The starting design was a nanobody set against a helical face of a bacterial DUF1937 domain-containing protein. Every structure here was computed, and every verdict on binding came from a predicted interface score rather than a measurement. Residues are numbered sequentially along each chain, not by an antibody scheme.

Target sequence: MEKGLYYLAMPYQGTEEEKKYRTELSLKAVTEFLRQGIHVFAPLNYVNKIAEELALPSLEKRRGIVLPYLLDFLRVSKGMVVISMDGWENSWGVQQELKFCHEMQIPIYNMKPEQIYDDLAKILSAPLDQKQLNELLE

Starting nanobody: QVQLVESGGGLVQPGGSLRLSCAASRSLDDIFIAGWYRQAPGKERESVASHFIGGYIRYADSVKGRFTISRDNAKNTVYLQMNSLKPEDTAVYYCTTQYLDSTKNSWGQGTQVTVSS

Here is the predicted structure of the unmutated complex.
């Protein structure tokens, strides 16, 4: 069981209802990781209000400022956990995080939403392999 | 949409140096990643160096310490400085970029590097 910080990735962009659901799911996941003694950083619960307060004129400008900040957290993380809800593979943000982790050799773990209450240390023992990563990054 | 033109390849002896340039038709200010790949005859294309937004740089183990990726935003140009070249570095080198408004990479046509006695 490795100690250290993990990065929690999941899709955010969508309808306001989807954003609300995803923010709540992220909070539940962070809470359960913490209950099981595993420390994660979750962008959805930290930077989304900051990004709104920045009030930048375009998504591209917001990405240009926020993404480097998120990569700083990701770079110091021992691994990235992706919550793989439907459509997660097509999320722009998750795609960039996957590319960064793959290139920087940061382990990637996949978890479905319903697994939040499972033994999370066991999930973190089985990173995605190279074949799985190649299929996602195609 | 984005045009990338590599230059600076050629024939060089082992231990020599080359500097590859990649001129982009679009400003580098809004890129997520710029990188260099290479492909030797009969082999798969492999990543050589990547320069991410925020200044993070990754090198393939086979070139680490010998190659340096850099960029000059004023000239819209990405560079690969290749030192201590070896015969196994012989390949066509491709420049690639991905911008913050896209999920897809743009690629150059490649420049040949040949390291031979």
């Amino acid at each position: 069981m490795e100690k250290g910080l993990y990065y929690l990735a999941m899709p955010y962009q969508g309808t306001e209802e989807e954003k609300k659901y995803r923010t709540e799911l992220s909070l539940k996941a962070v809470t359960e990781f913490l209950r099981q003694g595993i420390h994660v950083f979750a962008p959805l619960n930290y930077v989304n209000k900051i990004a709104e307060e920045l009030a930048l004129p375009s998504l591209e400008k917001r990405r240009g400022i926020v993404l480097p900040y998120l990569l700083d957290f990701l770079r110091v993380s021992k691994g990235m956990v992706v919550i793989s809800m439907d459509g997660w593979e097509n999320s722009w943000g998750v795609q960039q995080e996957l590319k960064f982790c793959h290139e920087m050799q940061i382990p990637i773990y996949n978890m479905k939403p319903e697994q939040i209450y499972d033994d999370l240390a066991k999930i973190l023992s089985a990173p995605l392999d190279q074949k799985q990563l190649n299929e996602l990054l195609e | 949409q984005v045009q990338l033109v590599e230059s600076g390849g050629g024939l060089v002896q082992p231990g020599g140096s080359l500097r590859l340039s990649c001129a982009a038709s679009r400003s580098l200010d809004d890129i997520f990643i710029a990188g260099w790949y290479r492909q030797a005859p009969g082999k798969e294309r492999e990543s050589v160096a990547s320069h991410f937004i925020g200044g993070y740089i990754r090198y393939a183990d086979s070139v680490k310490g010998r190659f340096t990726i850099s960029r000059d935003n004023a000239k819209n140009t990405v560079y690969l400085q290749m030192n201590s070249l070896k015969p196994e570095d012989t390949a066509v080198y491709y420049c690639t970029t991905q911008y913050l408004d896209s999920t897809k990479n743009s690629w150059g046509q490649g420049t040949q590097v040949t390291v031979s006695s």

All three binder loops took part. CDR1 reached the target's Glu60 and, through Phe32, its Leu67, Gln96 and Lys99. CDR2 covered the target's surface from Pro68 and Asp72 across to Phe100 and Glu103, while CDR3 ran along its Arg63, Trp92 and Lys99. Each trial applied swaps to the baseline, the best nanobody so far.

Trial 1 combined Y56F, R58S, L100F and D101N. The binder's Tyr56 had hydrogen-bonded to the target's Asp72, Arg58 had formed a salt bridge with Glu103, Leu100 had rested on Arg63 and Trp92, and Asp101 had sat beside the like-charged Glu60. The variant was far inferior by the score. No reliable pose emerged. Losing the hydroxyl that bonded to Asp72 may have mattered, but no single swap could be blamed.

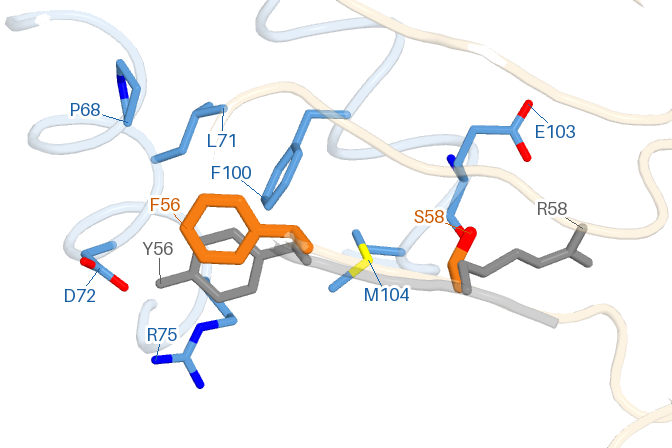
Y56F and R58S near the target's Asp72, Arg75 and Glu103, with old side chains gray, new ones orange and target residues blue. The close-ups each come from a single predicted structure, whose polar contacts are dashed; some don't hold up in repeat predictions, and the text doesn't count them.

Trial 2 paired F32Y with L100G. The binder's Phe32 had lain against the target's Leu67, Gln96 and Lys99, and Leu100 against Arg63 and Trp92. By the score, this pair was far inferior, and its placement was uncertain. Glycine leaves no side chain for packing and loosens a loop, either of which could have hurt.

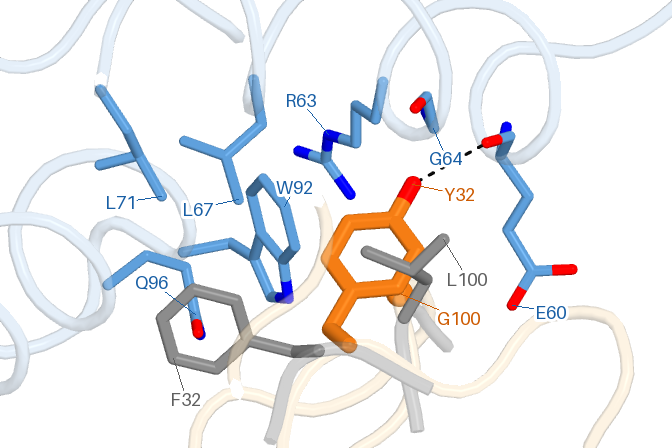
F32Y and L100G beside the target's Arg63, Leu67, Trp92 and Gln96.

Trial 3 introduced I53Y and G54Y. The binder's Ile53 had touched the target's Gly64, Leu67 and Pro68, while Gly54 only grazed Pro68. The result scored as far inferior, with no trustworthy pose. Two aromatic rings may have been too bulky so near the helix.

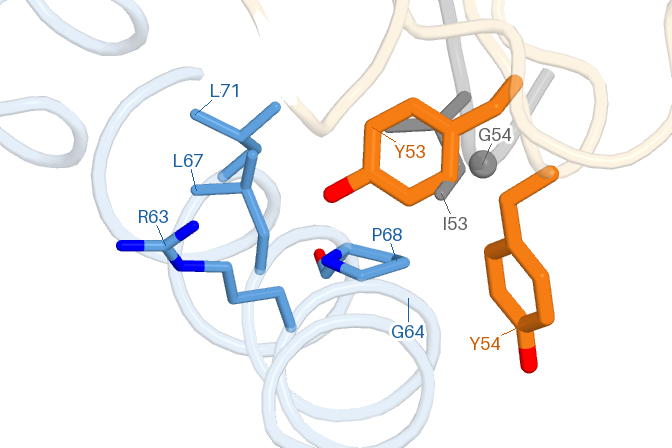
I53Y and G54Y by the target's Gly64, Leu67 and Pro68.

Trial 4 made S50K and Q98H. The binder's Ser50 had hydrogen-bonded to the target's Glu103, and Gln98 to Gln96 and Lys99. The score rated this design far inferior, and it could not be placed with confidence. Lysine complements glutamate in charge, but might not have fitted where a small serine had sat.

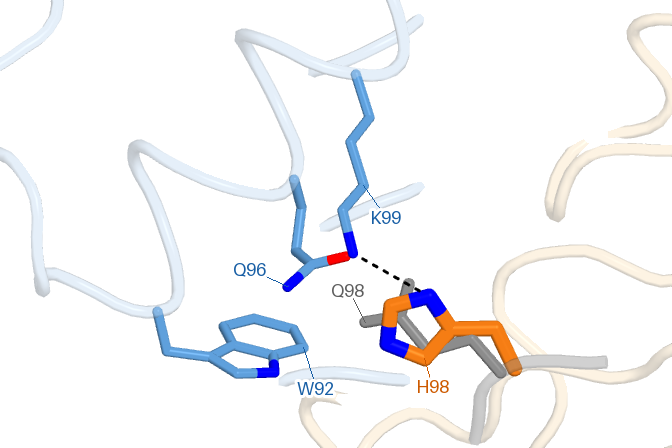
Q98H near the target's Trp92, Gln96 and Lys99.

Trial 5 brought together S50N, Y56H, R58N and D101N. The binder's Ser50 and Arg58 had engaged the target's Glu103, Tyr56 had bonded to Asp72, and Asp101 had faced Glu60. This design was superior by the score, and all four swaps entered the baseline. Asn50 and His56 preserved their predecessors' hydrogen bonds, and Asn58 gave up the salt bridge but still bonded to the backbone of Glu103. Asn101 touched Glu60 without the charge repulsion, a plausible benefit, although the same swap had not rescued trial 1.

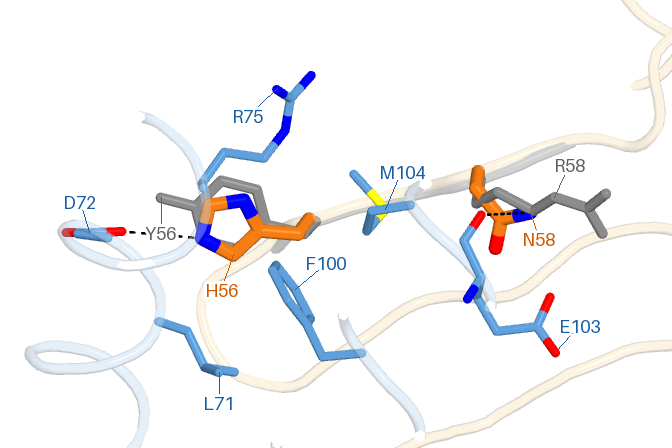
Y56H and R58N alongside the target's Asp72, Phe100, Glu103 and Met104.

Trial 6 tested N50R and G54Q. The binder's Asn50 had hydrogen-bonded to the target's Glu103, and Gly54 had brushed Pro68. The outcome was far inferior by the score, without a dependable pose. Both positions had again been enlarged, suggesting limited room at one or both.

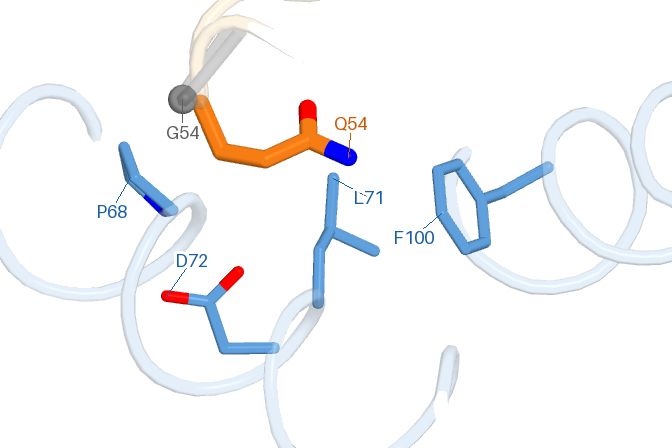
G54Q near the target's Pro68, Leu71 and Asp72.

Trial 7 comprised F52Y, I57V, L100Q and N105K. The binder's Phe52 had pressed on the target's Phe100 and Glu103, Ile57 had skimmed Met104, Leu100 had leaned on Arg63 and Trp92, and Asn105 had bonded to Lys99. Together the swaps proved far inferior by the score, leaving the pose unresolved. A lysine facing the target's Lys99 could have been repelled, and two hydrophobic contacts had also become more polar.

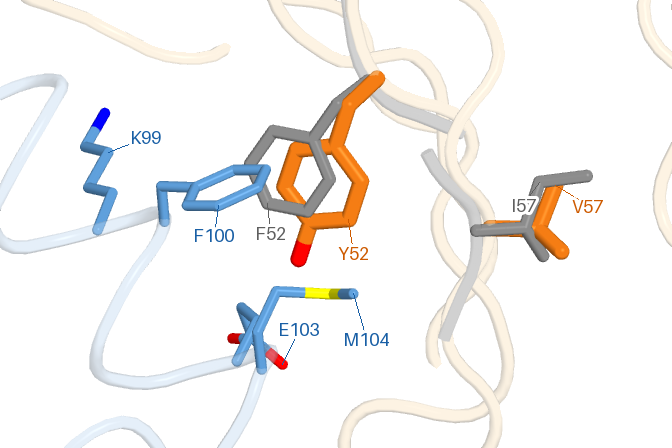
F52Y and I57V, overlaid on the earlier pose, near the target's Phe100, Glu103 and Met104.

Trial 8 tried I57L and S102N. The binder's Ile57 had made only glancing contact with the target's Met104, and Ser102 had bonded through its backbone to Trp92. The score was essentially unchanged, so neither swap was kept. Both contacts persisted, probably because one was marginal and the other did not use the side chain.

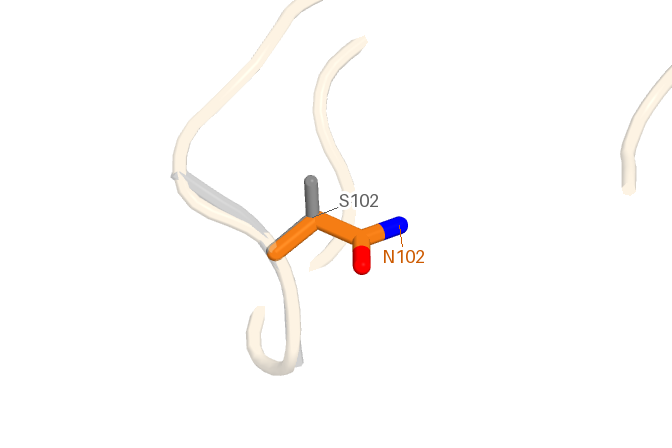
S102N, with no target residue close enough to be drawn.

Trial 9 joined L100M to N101R. The binder's Leu100 had packed against the target's Arg63 and Trp92, and Asn101 against Glu60. The variant came out inferior by the score. Met100 additionally reached Leu67, and Arg101 formed a salt bridge with Glu60. However, the binder's Ile53 lost Gly64 and Leu67, and Ser102 lost its bond to Trp92, so local gains may have been paid for elsewhere.

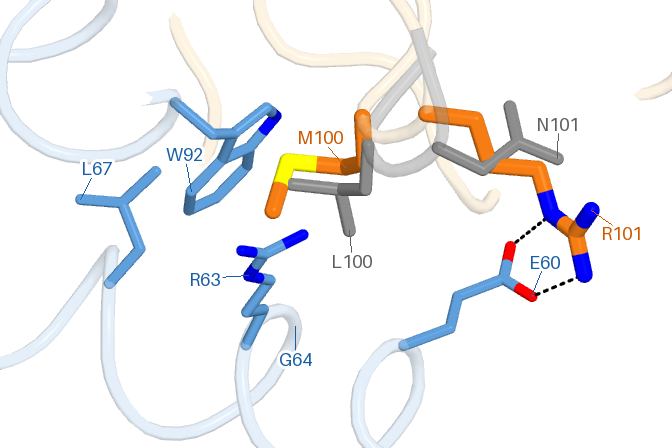
L100M and N101R against the target's Glu60, Arg63, Leu67 and Trp92.

Trial 10 made I33L and Q98R. The binder's Ile33 had lacked any steady contact, while Gln98 had hydrogen-bonded to the target's Gln96 and Lys99. The score judged the pair superior, and both were carried forward. Leu33 and Arg98 now packed on Lys99, with Arg98 retaining the bond to Gln96. The binder's framework Tyr37 gained a bond to Lys99, and the backbone bonds of Leu100 and Ser102 moved to Trp92 and Gln96, respectively. Enclosing Lys99 more fully probably helped, since a lysine's long stem offers hydrophobic surface.

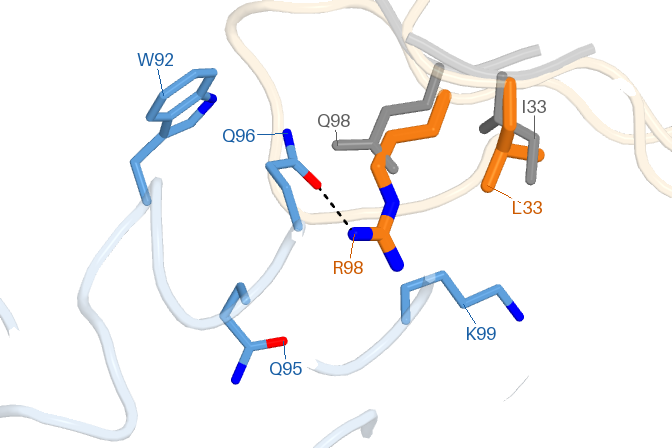
Q98R and I33L around the target's Gln96 and Lys99.

Trial 11 consisted of N50V and L100F. The binder's Asn50 had bonded to the target's Glu103, and Leu100 had touched Arg63 and Trp92, with backbone bonds to Trp92 and Gln96. This combination was far inferior by the score. Val50 still touched Glu103 but could not hydrogen-bond to it, and the binder's Arg98 came near the like-charged Lys99. The new phenylalanine added contacts with Gly64 and Leu67, which apparently did not compensate for leaving a carboxylate beside a nonpolar group.

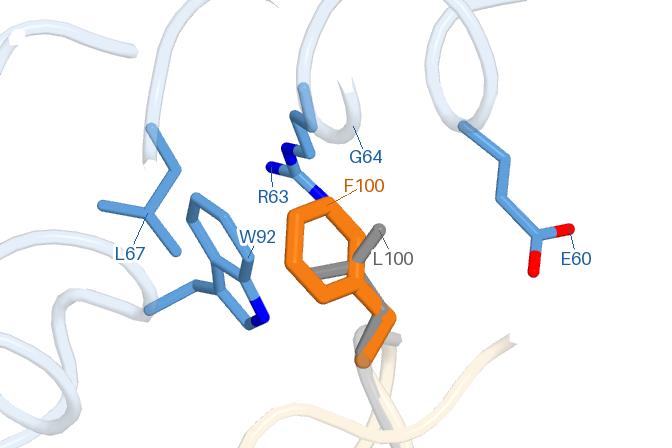
L100F among the target's Arg63, Gly64, Leu67 and Trp92.

Trial 12 applied N50Y, I53W, G54W and R98Q. The binder's Asn50 had bonded to the target's Glu103, Ile53 and Gly54 had lain by Pro68, and Arg98 had engaged Gln96 and Lys99. The design scored as far inferior and had no convincing pose. Three large rings likely crowded CDR2.

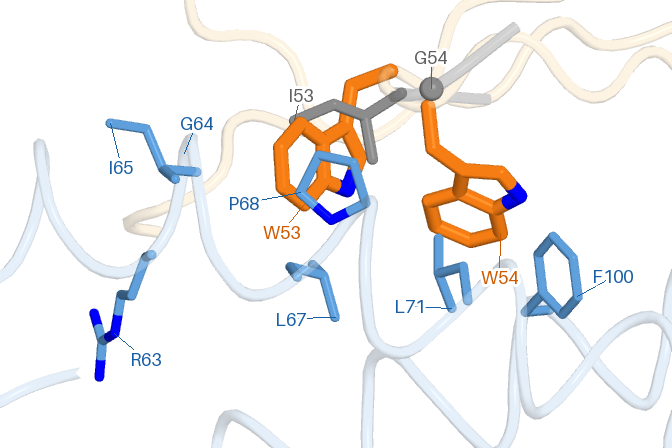
I53W and G54W, overlaid on the earlier pose, near the target's Gly64, Leu67 and Pro68.

Trial 13 grouped H56N, R98Q, L100I and N101L. The binder's His56 had bonded to the target's Asp72 and packed on Leu71, Arg75, Phe100 and Met104. Arg98 had met Gln96 and Lys99, Leu100 had met Arg63 and Trp92, and Asn101 had bonded to Arg63. By the score, the set was far inferior. Asn56 added a bond to Arg75 but lost Leu71 and Met104, Ile100 left Trp92, and Leu101 lacked the bond to Arg63. Although Gln98 bonded to Lys99, the binder's Phe32 and Tyr37 let go of it. Thinner packing may have outweighed the new hydrogen bonds.

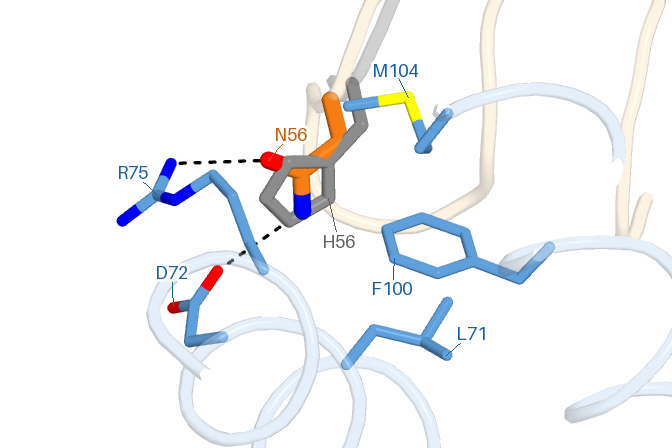
H56N near the target's Leu71, Asp72, Arg75 and Phe100.

Trial 14 paired L33W with N105D. The binder's Leu33 had rested on the target's Lys99, which Asn105 by then scarcely reached. The variant was superior by the score and became the baseline. Trp33 spanned Lys99 and Glu103, and Asp105 formed a salt bridge with Lys99. The binder's Tyr37 shifted from Lys99 to Glu103, and Arg98 gained a bond to the backbone of Gln95. Broader packing and the complementary charge could both have contributed, with Asp105 perhaps offsetting the closeness of Arg98 to Lys99.

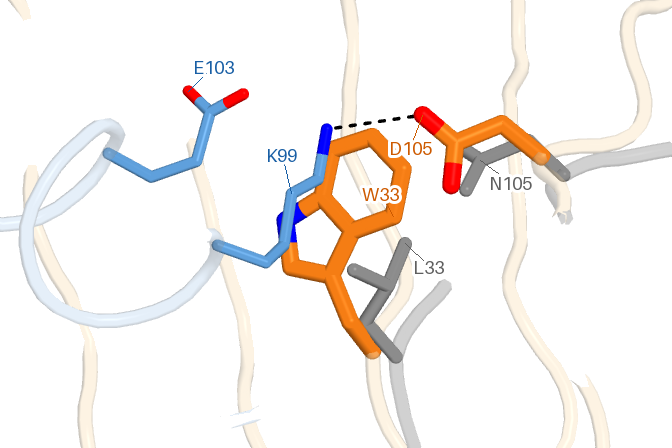
L33W and N105D beside the target's Lys99 and Glu103.

Trial 15 involved F52M, R98P, Y99F and K104L. The binder's Phe52 had covered the target's Lys99, Phe100, Glu103 and Met104, and Arg98 had bonded to Gln95 and Gln96. The binder's Tyr99 and Lys104 had only grazed the target's Gln96 and Glu138, respectively. The score placed this variant as far inferior, and no credible pose was found. Losing a central ring or stiffening CDR3 with proline could each explain that.

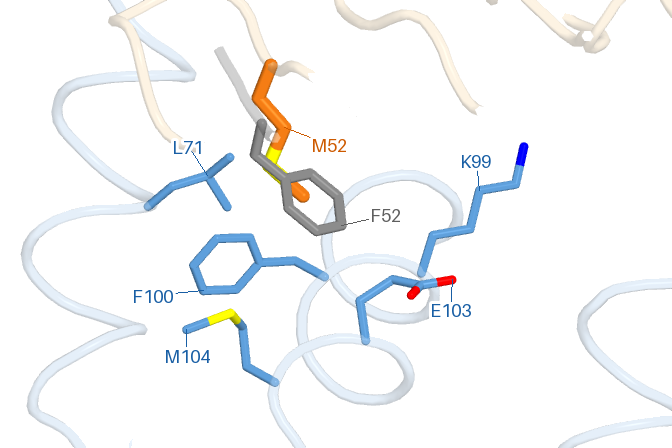
F52M near the target's Lys99, Phe100, Glu103 and Met104.

Trial 16 combined D30N, N50W, I53M and N58M. The binder's Asp30 had sat near the target's Glu60, Asn50 on Glu103 and Ile53 on Pro68, while Asn58 had bonded to the backbone of Glu103. The result was far inferior by the score. Asn30 had no steady contact, Trp50 now met Glu60 and Lys61, Met53 met Ile65, and Met58 brushed Glu60 and Gly64. With the binder's Trp33 and Tyr37 also leaving Glu103, the nanobody had apparently changed position, perhaps because tryptophan did not fit at position 50.

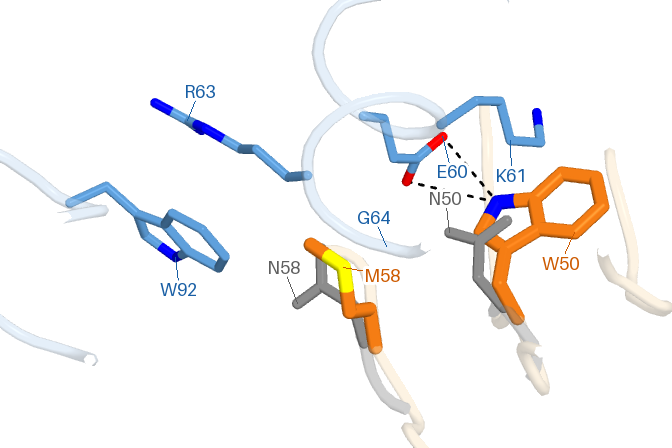
N58M and N50W near the target's Glu60, Lys61 and Gly64, with the old binder overlaid on the new pose.

The best design overall came from trial 14. It carried I33W, S50N, Y56H, R58N, Q98R, D101N and N105D, had a confidently predicted interface, and was far superior to the start by the score.

Final nanobody: QVQLVESGGGLVQPGGSLRLSCAASRSLDDIFWAGWYRQAPGKERESVANHFIGGHINYADSVKGRFTISRDNAKNTVYLQMNSLKPEDTAVYYCTTRYLNSTKDSWGQGTQVTVSS

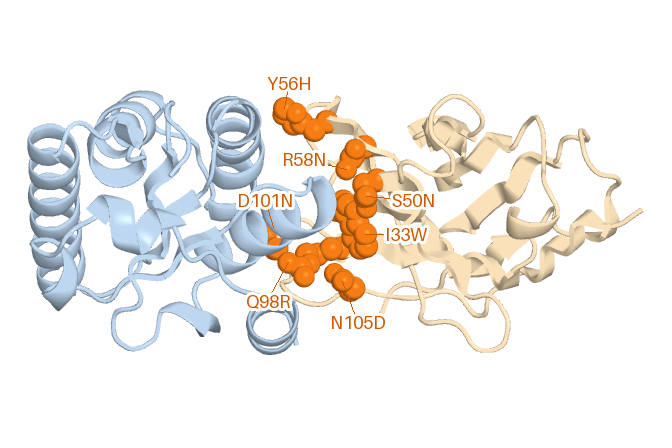
The whole final complex, with the target pale blue, the binder pale orange and side chains that differ from the start as orange spheres.

The predictions favored a binder built around the target's Lys99 and Glu103, though no swap was tested alone. On the binder, that meant rings at Phe32, Trp33 and Phe52, an acid at 105 to pair with Lys99, and arginine at 98 reaching Gln95 and Gln96. Small polar residues at binder positions 50 and 58 suited Glu103, and a ring able to hydrogen-bond at 56 suited Asp72 and its neighbors. Leucine at binder position 100 fitted against Arg63 and Trp92, with a neutral amide at 101 beside Glu60.

The predictions disfavored designs with long, bulky or nonpolar residues at binder position 50, enlargement of Ile53 or Gly54, or replacement of Phe52 or Leu100. They also gave no reward for an extra contact or salt bridge when established contacts were lost along with it, as in trials 9, 11 and 13.